# Nanobody Loops Against a Paenibacillus Transposase

The target is an IS116/IS110/IS902 family transposase protein from Paenibacillus, possibly a single domain of it.

Target sequence: MANRETVTKRLNSAVNQIHRWVDIVFPELRQVFKILTCTSSIATLRLFPLPSDISQLNTEQVLAGWKQYVKRHAGVKRAELLITLAKSSVGTTQALHAYKLHLGQLLEEYDLASVSLNRLSMS

Nanobody parent sequence, numbered sequentially along the chain: QVQLVESGGGLVQPRGSLRLSCAASGFTSDIFLMSWYRQAPGKEREMVSTIVMSNGNTNYSDSVKGRFTISRDNAKNTVYLHMNSLKPEDTAVYYCNAPLDYRNPWGQGTQVTVSS

Modelled complex:
Amino acid sequence: MANRETVTKRLNSAVNQIHRWVDIVFPELRQVFKILTCTSSIATLRLFPLPSDISQLNTEQVLAGWKQYVKRHAGVKRAELLITLAKSSVGTTQALHAYKLHLGQLLEEYDLASVSLNRLSMS
Amino acid sequence: QVQLVESGGGLVQPRGSLRLSCAASGFTSDIFLMSWYRQAPGKEREMVSTIVMSNGNTNYSDSVKGRFTISRDNAKNTVYLHMNSLKPEDTAVYYCNAPLDYRNPWGQGTQVTVSS
């Protein structure tokens, strides 16, 4: 089991890479969520991270996705903003399969580091 | 292995109707969203319709609203596309997909041809 310092470094690395991913693929997500690691933002990244994923959804479908992961999720206005910004996103449209796969890996690293840090806090 | 199999395509006259099916297999967890796409010769693949599998909420492209209906049967892990009032512009290969699955699987598709 890694100590707290090592786990914190892993978490920070995952978070930094998620920020970079967002800036390349869907920079407008920062206009929807000020804190990219808030629960609704993470749910967005798990379910429909690409602007092209979101563009095919309506408001009710976005809310249904958030409800799957978050009890106190973002509301209708936030979902409408997300869809609007996705449709006009300036994020890259190249290599999206590879970016989506990489984000999945980053979210796994994020989850593992978060669980490890929480476990160390509860000892 | 994850697999999507489309069926029900064919040749149909204008204003005719057709029903497409998509059977999903090999998914180990619940599918959140199923979608129909189409690709006409020389054009990019475009979204036609989507459905949230758990609650049946749907979305449609503007070009098919009012003419096409997506539905699902969760017991069979199957989605359908009921196409009415078909036009020559609807001629394409139709694909279903689970677009939010990171594996992003595609089948062979099913050809729909609307004669002029």
């Amino acid at each position: 089991m890694a100590n707290r310092e090592t786990v914190t470094k892993r978490l920070n690395s995952a978070v930094n890479q998620i920020h970079r991913w967002v800036d390349i693929v869907f920079p407008e997500l920062r206009q929807v969520f000020k804190i990219l690691t808030c629960t609704s933002s993470i749910a967005t990244l798990r379910l429909f991270p690409l602007p092209s994923d979101i563009s095919q959804l309506n408001t009710e479908q976005v809310l249904a996705g958030w409800k799957q992961y978050v009890k106190r999720h973002a509301g209708v206005k936030r979902a409408e903003l997300l869809i609007t910004l996705a449709k006009s996103s300036v994020g890259t449209t190249q290599a999206l399969h590879a970016y989506k796969l990489h984000l999945g890996q980053l979210l796994e690293e994020y989850d593992l580091a978060s669980v490890s840090l929480n476990r160390l806090s509860m000892s | 292995q994850v697999q999507l199999v489309e069926s029900g395509g064919g040749l149909v006259q204008p204003r005719g109707s057709l029903r497409l099916s998509c059977a999903a297999s090999g998914f180990t967890s619940d599918i959140f969203l199923m979608s129909w796409y189409r690709q006409a010769p020389g054009k990019e693949r475009e979204m036609v319709s989507t459905i949230v599998m758990s609650n049946g909420n749907t979305n449609y492209s503007d070009s098919v609203k009012g003419r096409f209906t997506i539905s699902r049967d969760n017991a069979k892990n199957t989605v359908y596309l009921h196409m009415n009032s078909l036009k020559p512009e609807d001629t394409a290969v139709y694909y279903c997909n689970a677009p939010l699955d990171y594996r992003n699987p595609w089948g062979q598709g099913t050809q729909v041809t609307v004669s002029s």

Every structure and binding effect described here was calculated by computer; none was measured in a laboratory.

## CDR1 and the far end of CDR3

The first mutant carries F32I/L33Y/Y102V. In the parent sequence, F32 in CDR1 rests against A64 and G65 of the target, L33 beside it covers L57, and Y102 in CDR3 only grazes H97 and L101. The binder with F32I/L33Y/Y102V should bind the target far less avidly than the parent sequence, which stays in place. No reliable arrangement of the complex is predicted, so the new contacts cannot be read. Y33 may suit the spot poorly, since it brings a polar hydroxyl to where leucine met the greasy L57.

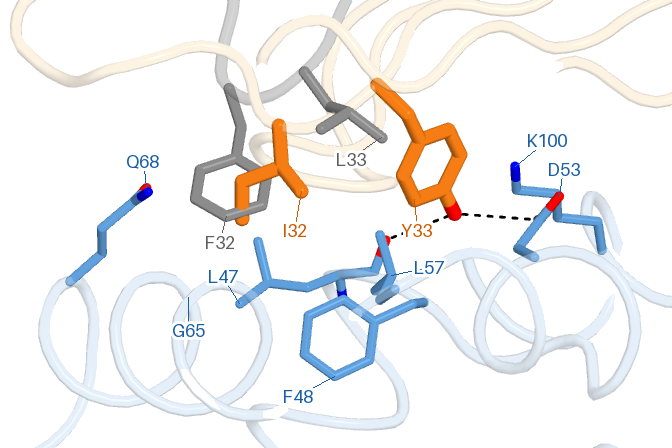
F32I and L33Y up close, with old side chains gray, new ones orange, and target residues including L47, F48, L57 and G65 blue. Here and below, any dashes link polar atoms that lie close in one sampled model; a bond that most other predictions lack is treated as absent in the text.

The next mutant, D30S/D101P, changes one residue in CDR1 and one in CDR3. Neither aspartate has a lasting contact with the target. D30S/D101P is predicted to be a gain for binding, and both substitutions are carried forward. S30 still touches nothing steadily, P101 makes slight contact with R46, and the neighboring Y102 now packs against L101. These modest changes do not fully explain the gain, and the two substitutions cannot be told apart.

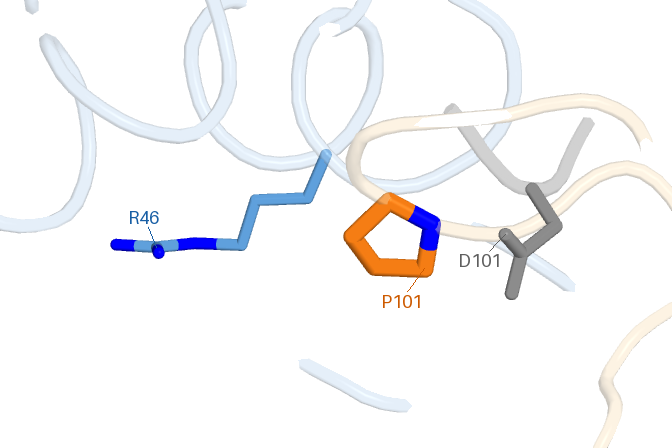
D101P in CDR3, with target residue R46.

F32M/N59T/Y102K spans all three CDRs. In the new parent sequence, F32 covers L47, F48, A64, G65 and Q68. N59 in CDR2 packs against N58, and its side chain hydrogen-bonds to the backbone of Q56. Y102 sits on L101 and G104 and hydrogen-bonds to E108. F32M/N59T/Y102K in the binder, when compared with the parent sequence, produces much looser predicted binding, so nothing is kept. The model settles on no dependable pose. K102 may be part of the problem, as it gives up an aromatic ring that lay on L101 and G104.

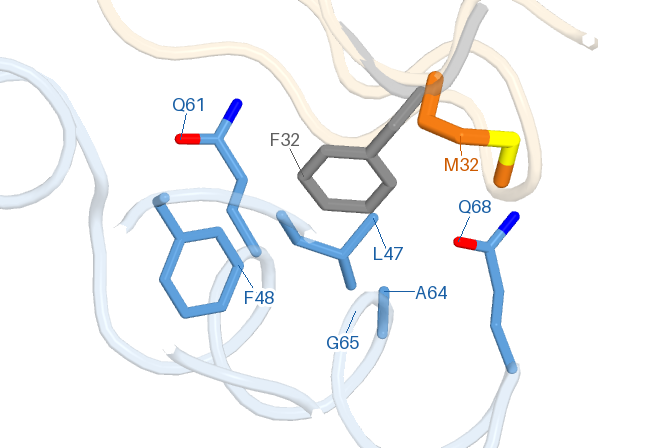
F32M laid onto the parent's pose, beside target residues L47, F48, A64, G65 and Q68.

F32R/L100M/Y102P revisits two of those positions and adds L100, whose backbone hydrogen-bonds to K100 of the target. F32 and Y102 have the contacts just described. Flag on F32R/L100M/Y102P: a large affinity loss is predicted, and the parent sequence stands. Again there is no trustworthy pose to inspect. R32 is the likeliest suspect, because it would push a positive charge toward the nonpolar L47, F48 and A64.

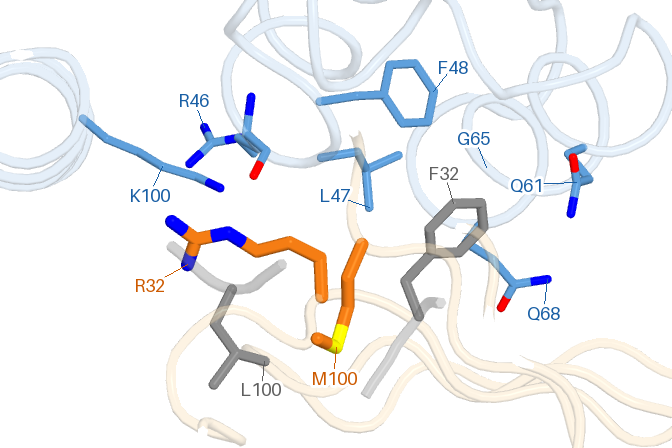
F32R and L100M, with target residues including L47, F48, G65 and K100.

F32L/T58S/P99R keeps position 32 greasy. T58 in CDR2 offers a backbone hydrogen bond to N58, while P99 in CDR3 lightly touches D53, Q56 and K100. The predicted binding call for F32L/T58S/P99R against the target is a large loss, and none of it is retained. Here the pose is readable. L32 keeps its packing on L47, F48, A64 and G65 but leaves Q68. R99 forms a salt bridge with D53 and hydrogen-bonds to the backbone of L47, though it sits near the like-charged K100. P101 gains packing on L47 and Y69, and Y102 gains a backbone-to-backbone hydrogen bond with R46. Against that, L33 leaves L57, T50 leaves Q56, S58 loses its hydrogen bond, and N57 loses a backbone one to Q61. The contacts pull both ways and do not settle the cause.

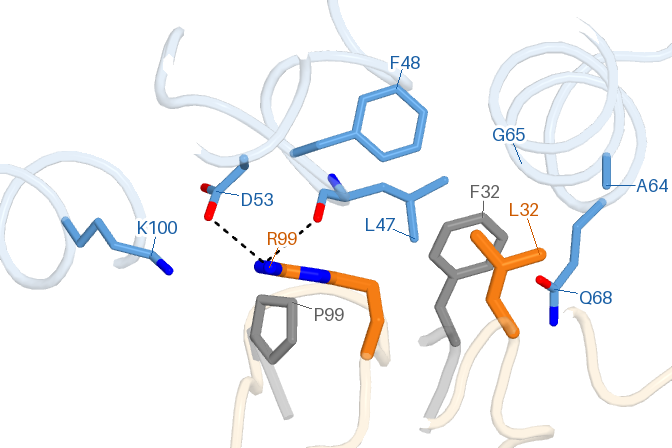
F32L and P99R, with target residues including L47, F48, D53 and K100.

## CDR2 and the loops around it

I51V/T58Y stays within CDR2. I51 brushes Q61, and T58 has its backbone hydrogen bond to N58. I51V/T58Y is predicted to weaken binding greatly, so the parent sequence is unchanged. Yet V51 still brushes Q61 and Y58 keeps the backbone bond. The only recorded loss is Y102's packing on L101, too little to explain so large a drop.

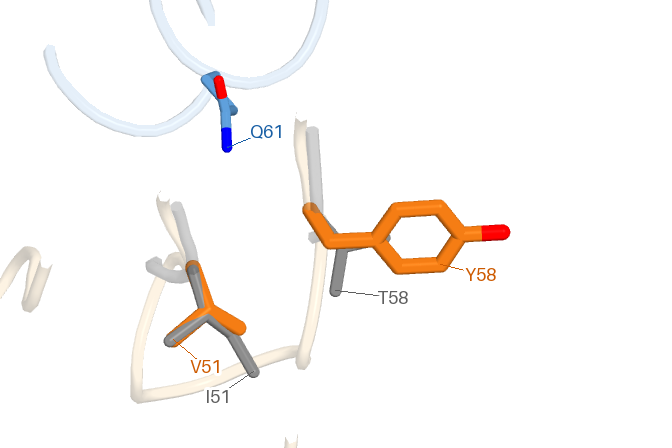
I51V and T58Y in CDR2, with target residue Q61.

T58I/N104Y pairs the same CDR2 position with the end of CDR3, where N104 hydrogen-bonds to D53. The binder with T58I/N104Y should bind the target less avidly than the parent sequence, and neither substitution is kept. I58 retains the backbone bond to N58. Y104 swaps the link to D53 for packing on L50, H97 and K100, and L100 loses its backbone bond to K100. The bulkier tyrosine may have disturbed this corner, though T58I is not excluded.

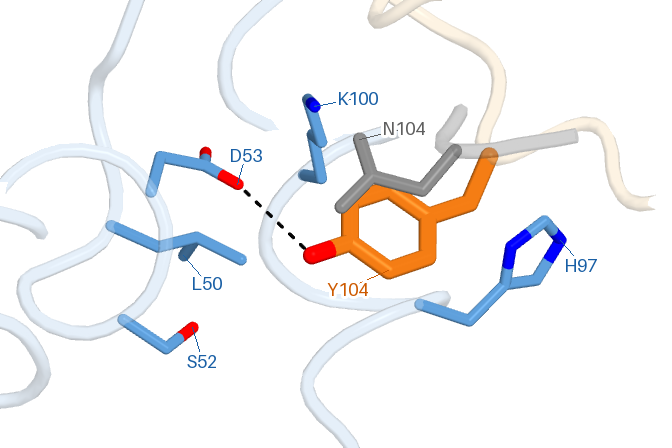
N104Y in CDR3, with target residues L50, D53, H97 and K100.

F32A/S35A/N55H combines two CDR1 positions with one in CDR2. F32 covers its patch from L47 to Q68, S35 hydrogen-bonds to Q56, and N55 skims A64. F32A/S35A/N55H is predicted to be a heavy loss for binding and is set aside. No dependable pose results. A plausible reason is that the two alanines are small and nonpolar: one offers little surface for packing, and the other cannot hydrogen-bond through its side chain.

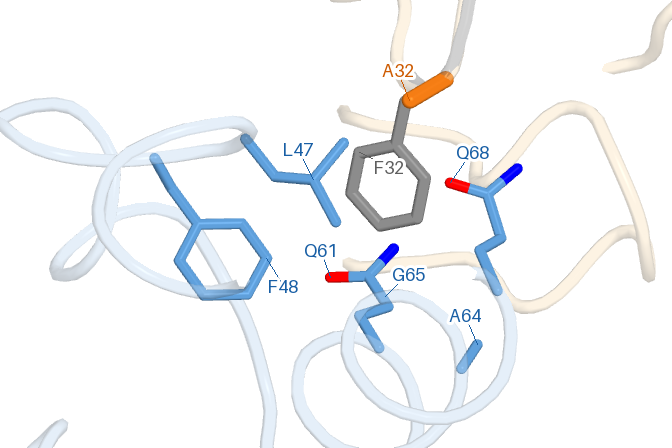
F32A laid onto the parent's pose, beside target residues L47, F48, A64, G65 and Q68.

F32L/N104S again alters F32, with its broad packing, and N104, with its hydrogen bond to D53. F32L/N104S in the binder, when compared with the parent sequence, produces far looser predicted binding. The parent sequence remains, and the pose is too uncertain to show what replaces the old contacts. Leucine is greasy but lacks phenylalanine's flat ring, which may matter in this setting; the serine could also contribute.

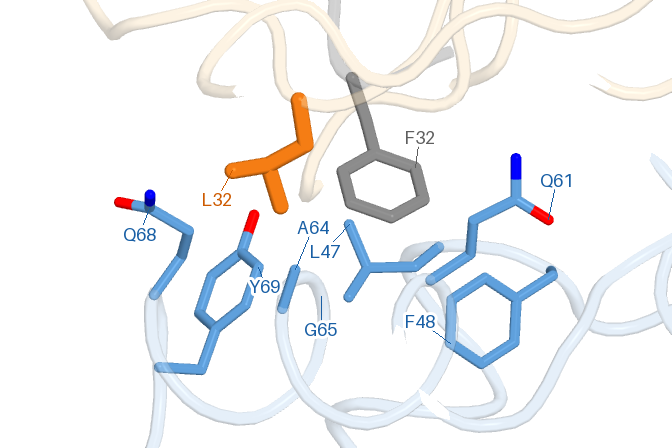
F32L in CDR1, with target residues L47, F48, A64, G65, Q68 and Y69.

V52I/Y102V tests a slightly larger CDR2 side chain with a smaller CDR3 one. V52 packs on Q61, while Y102 covers L101 and G104 and hydrogen-bonds to E108. Flag on V52I/Y102V: a predicted affinity loss, with neither change adopted. I52 still packs on Q61, but V102 merely grazes L101. The likelier cause is therefore at 102, where valine is smaller and has no polar group to bond with E108.

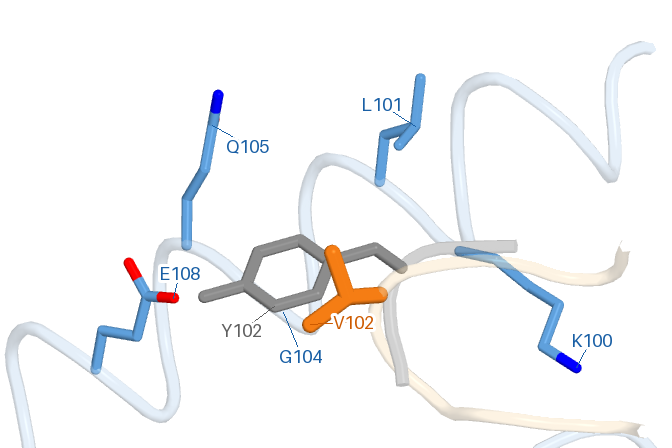
Y102V in CDR3, with target residues L101, G104 and E108.

## CDR3 along R46, L47 and D53

T58S/P99R/Y102L brings back two substitutions seen earlier beside F32L, now with F32 intact. T58 has its backbone bond to N58, P99 touches its surroundings lightly, and Y102 has the contacts just described. The predicted binding call for T58S/P99R/Y102L against the target is a gain, and all three substitutions enter the parent sequence. S58 keeps the backbone bond. R99 pairs with D53, packs on L47 and D53, and hydrogen-bonds to the backbone of L47, despite K100 nearby. L102 packs on R46 and L107 and shares a backbone-to-backbone hydrogen bond with R46. P101 now packs on L47 and Y69, and V52 reaches A64. L33, T50 and L100 each lose a contact. The opposite charges of R99 and D53 probably help, but they were also present in the losing F32L mutant, so R99 alone does not guarantee a gain.

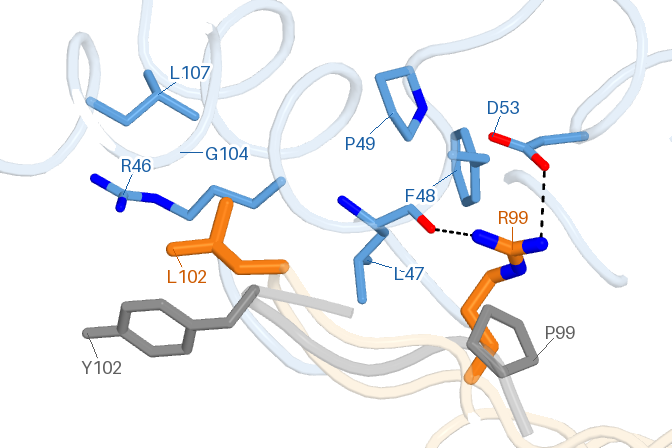
P99R and Y102L, with target residues including R46, L47, D53 and L107.

## The CDR1 edge

F32V/M53R/N104S changes each CDR once. F32 packs on L47, F48, A64 and G65, M53 has no steady contact, and N104 now hydrogen-bonds to K100. F32V/M53R/N104S is predicted to improve binding, and all three substitutions are carried forward. V32 packs on L47, G65, Q68 and Y69. The backbones of S29 and I31 gain hydrogen bonds to Q68, and that of S30 gains one to Y69. R53 still touches nothing steadily, and S104 only brushes K100. T50, N57 and S58 give up hydrogen bonds in CDR2. The smaller valine may let CDR1 sit closer, but the three changes were never separated.

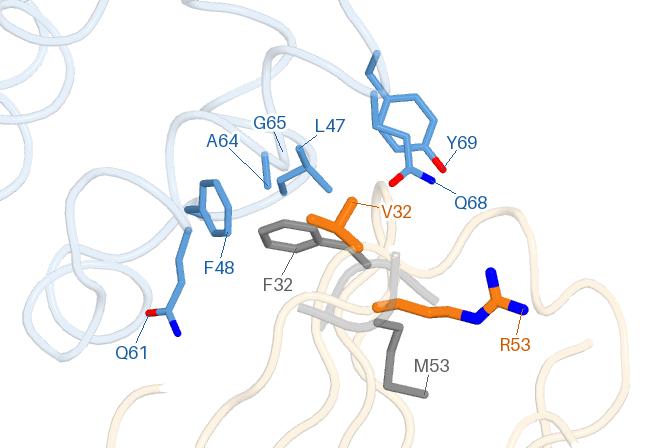
F32V and M53R, with target residues including L47, G65, Q68 and Y69.

S29Y/V52R alters a residue whose backbone bonds to Q68 and another that packs on Q61 and A64. The binder with S29Y/V52R should bind the target far less avidly than the parent sequence, by prediction, so both are dropped. The complex cannot be modeled with confidence. R52 would bring a charge to nonpolar A64, and Y29 adds bulk; either could be at fault.

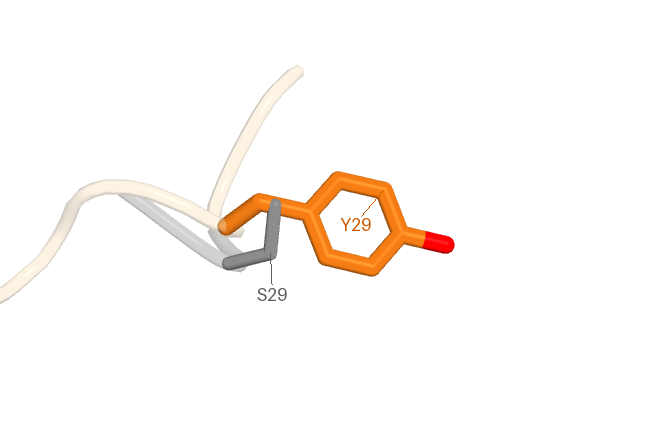
S29Y laid onto the parent's pose, where no target residue is close enough to be drawn.

## Where the three loops work together

I31F/N57V/S58N touches CDR1 and CDR2. I31 holds Q68 through its backbone, N57 packs on E60 and hydrogen-bonds to N58, and S58 lightly touches N58 and Q61. I31F/N57V/S58N is predicted to be a loss for binding, leaving the parent sequence as it was. F31 only skims Q68. V57 stays on E60 and gains a backbone bond to Q61, but its nonpolar side chain cannot replace asparagine's hydrogen bond to N58. N58 of the binder gains a backbone bond to the target's N58, and T50 gains a hydrogen bond to Q61. These gains evidently do not compensate.

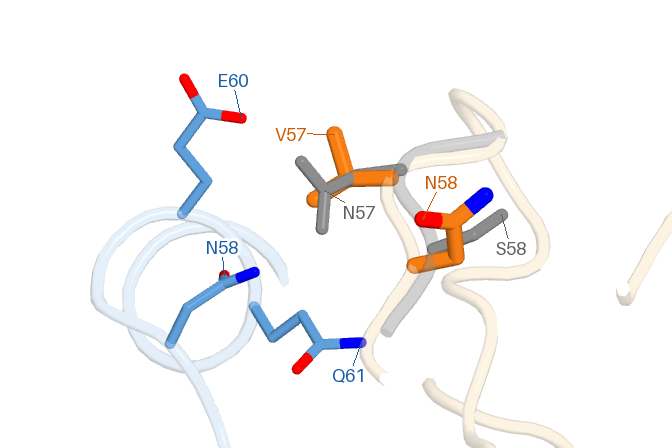
N57V and S58N in CDR2, with target residues N58, E60 and Q61.

N59F/R99Y/P101E replaces three contact residues. N59 hydrogen-bonds to the backbone of Q56, R99 has its salt bridge to D53 and packing on L47 and F48, and P101 packs on R46, L47 and Y69. N59F/R99Y/P101E in the binder, when compared with the parent sequence, produces looser predicted binding and is not kept. The whole binder shifts. F59 packs on E60, Q61 and A64; Y99 on L47, F48 and L57; E101 holds R46 and Y69, with a hydrogen bond to the latter. L33 reaches A64, and S35 and Y37 bond to Q61, but the CDR1 backbone bonds vanish. One likely cost is that uncharged Y99 cannot form the salt bridge to D53.

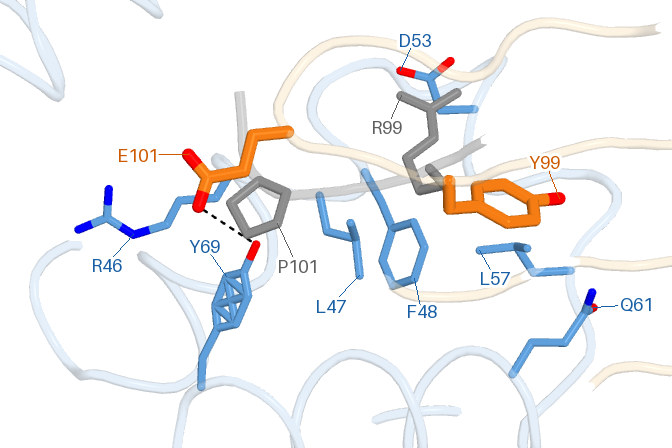
R99Y and P101E, with target residues including R46, L47, D53 and Y69.

L33I/N57D/R99K makes gentler-looking swaps. L33 packs on F48, L57 and Q61, while N57 and R99 have the contacts already given. Flag on L33I/N57D/R99K: a large predicted affinity loss, and no change to the parent sequence. I33 keeps only F48, and D57 barely reaches E60 and Q61. K99 preserves the salt bridge and the packing on L47, but loses the hydrogen bond to L47's backbone. T50 gains a bond to Q61, while S29 and I31 lose theirs to Q68 and V32 leaves G65. Charge alone does not appear to replace everything arginine does, though three changes share the blame.

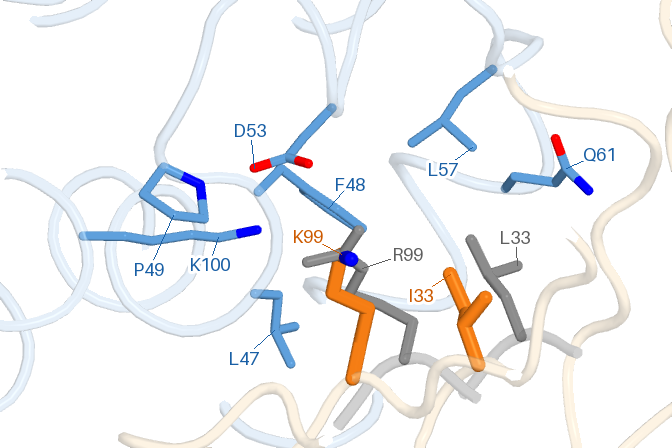
L33I and R99K, with target residues including L47, F48, D53 and L57.

N57D/S58T/L102F repeats the aspartate. N57 bonds to N58, S58 makes light contact, and L102 packs on R46 and L107 while sharing its backbone bond with R46. The predicted binding call for N57D/S58T/L102F against the target is a large loss; the parent sequence holds. F102 keeps all of leucine's contacts and adds G104, whereas D57 sits near E60, another negative charge. That repulsion is a reasonable suspect. I31, L33 and T50 also lose contacts.

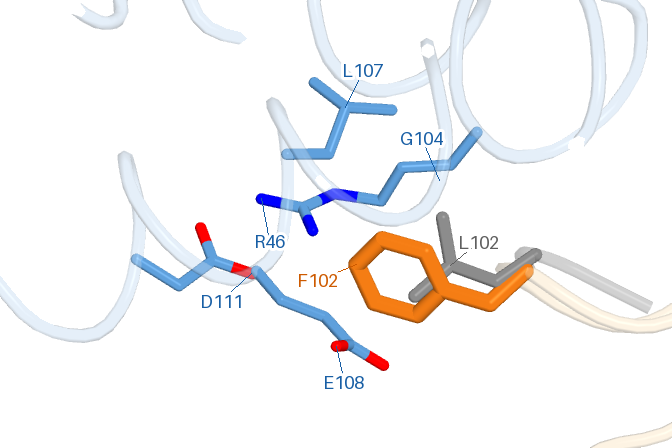
L102F in CDR3, with target residues R46, G104 and L107.

L33H/L102V changes two greasy contacts: L33 on F48, L57 and Q61, and L102 on R46 and L107. L33H/L102V is predicted to weaken binding severely, and neither is adopted. No clear pose emerges. Histidine is more polar than leucine and may fit poorly beside F48 and L57, while V102 offers less surface.

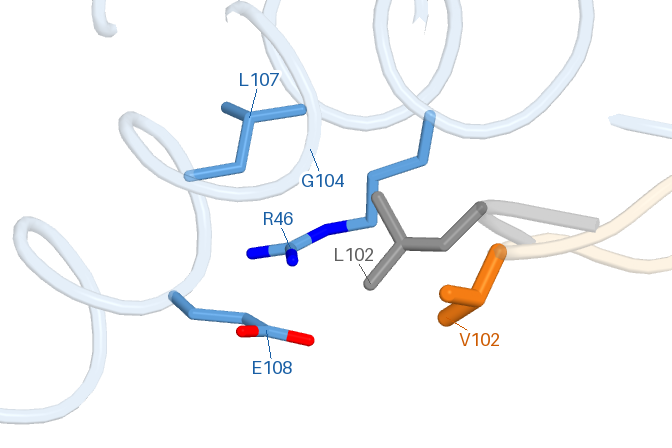
L102V laid onto the parent's pose, with target residues R46, G104 and L107.

V32F/N55D/L102Y restores two earlier aromatics alongside a new aspartate. V32 packs on L47, G65, Q68 and Y69, N55 has no steady contact, and L102 is placed as before. The binder with V32F/N55D/L102Y should bind the target less avidly than the parent sequence, which is retained. F32 returns to L47, F48, A64 and G65, and D55 skims A64. Y102 keeps leucine's contacts and adds E108 and D111, with a hydrogen bond to D111. T50 and N57 gain bonds to Q61, but S29 and I31 lose theirs to Q68, and L33 leaves L57. Extra contacts at 102 apparently do not repay the losses in CDR1.

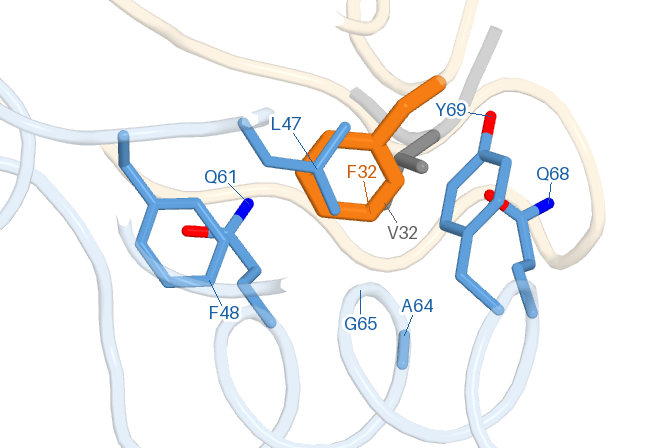
V32F in CDR1, with target residues including L47, F48, G65, Q68 and Y69.

The overall best is therefore the parent sequence set by F32V/M53R/N104S, which also carries D30S, D101P, T58S, P99R and Y102L. It is predicted to bind far better than the original nanobody.

Final binder sequence: QVQLVESGGGLVQPRGSLRLSCAASGFTSSIVLMSWYRQAPGKEREMVSTIVRSNGNSNYSDSVKGRFTISRDNAKNTVYLHMNSLKPEDTAVYYCNARLPLRSPWGQGTQVTVSS

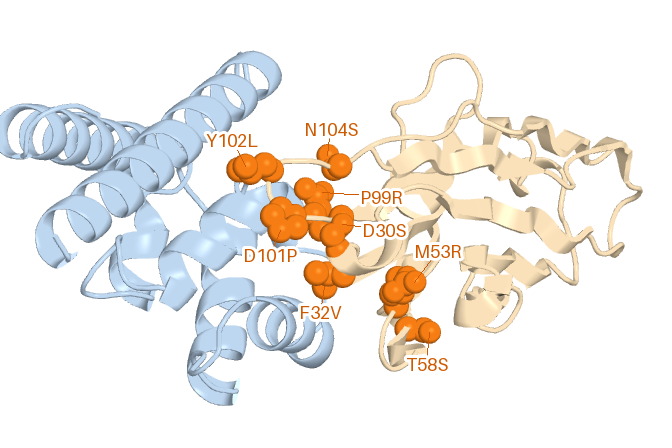
The whole complex, with the target pale blue, the binder pale orange, and side chains that differ from the original as orange spheres.

## What this target wants from a binder

The predictions favor a CDR1 that lies close to Q68 and Y69, with the backbones of residues 29 to 31 forming hydrogen bonds. Some or all of these bonds disappear in several weaker mutants. At 32, a compact greasy valine is favored in the final setting; arginine, alanine and other greasy residues did worse, always in company. Leucine at 33 suits F48 and L57 better than the tyrosine, isoleucine or histidine mutants suggest.

In CDR2, small, greasy V52 suits Q61 and A64. Polar N57 and N59 serve N58 and the backbone of Q56. A negative charge at 57, near E60, is best avoided.

In CDR3, R99 suits D53 and L47, P101 packs on R46, L47 and Y69, and L102 joins R46 and L107. Valine at 102 appears only in losing mutants. Most substitutions came in groups, so these are preferences, not proofs.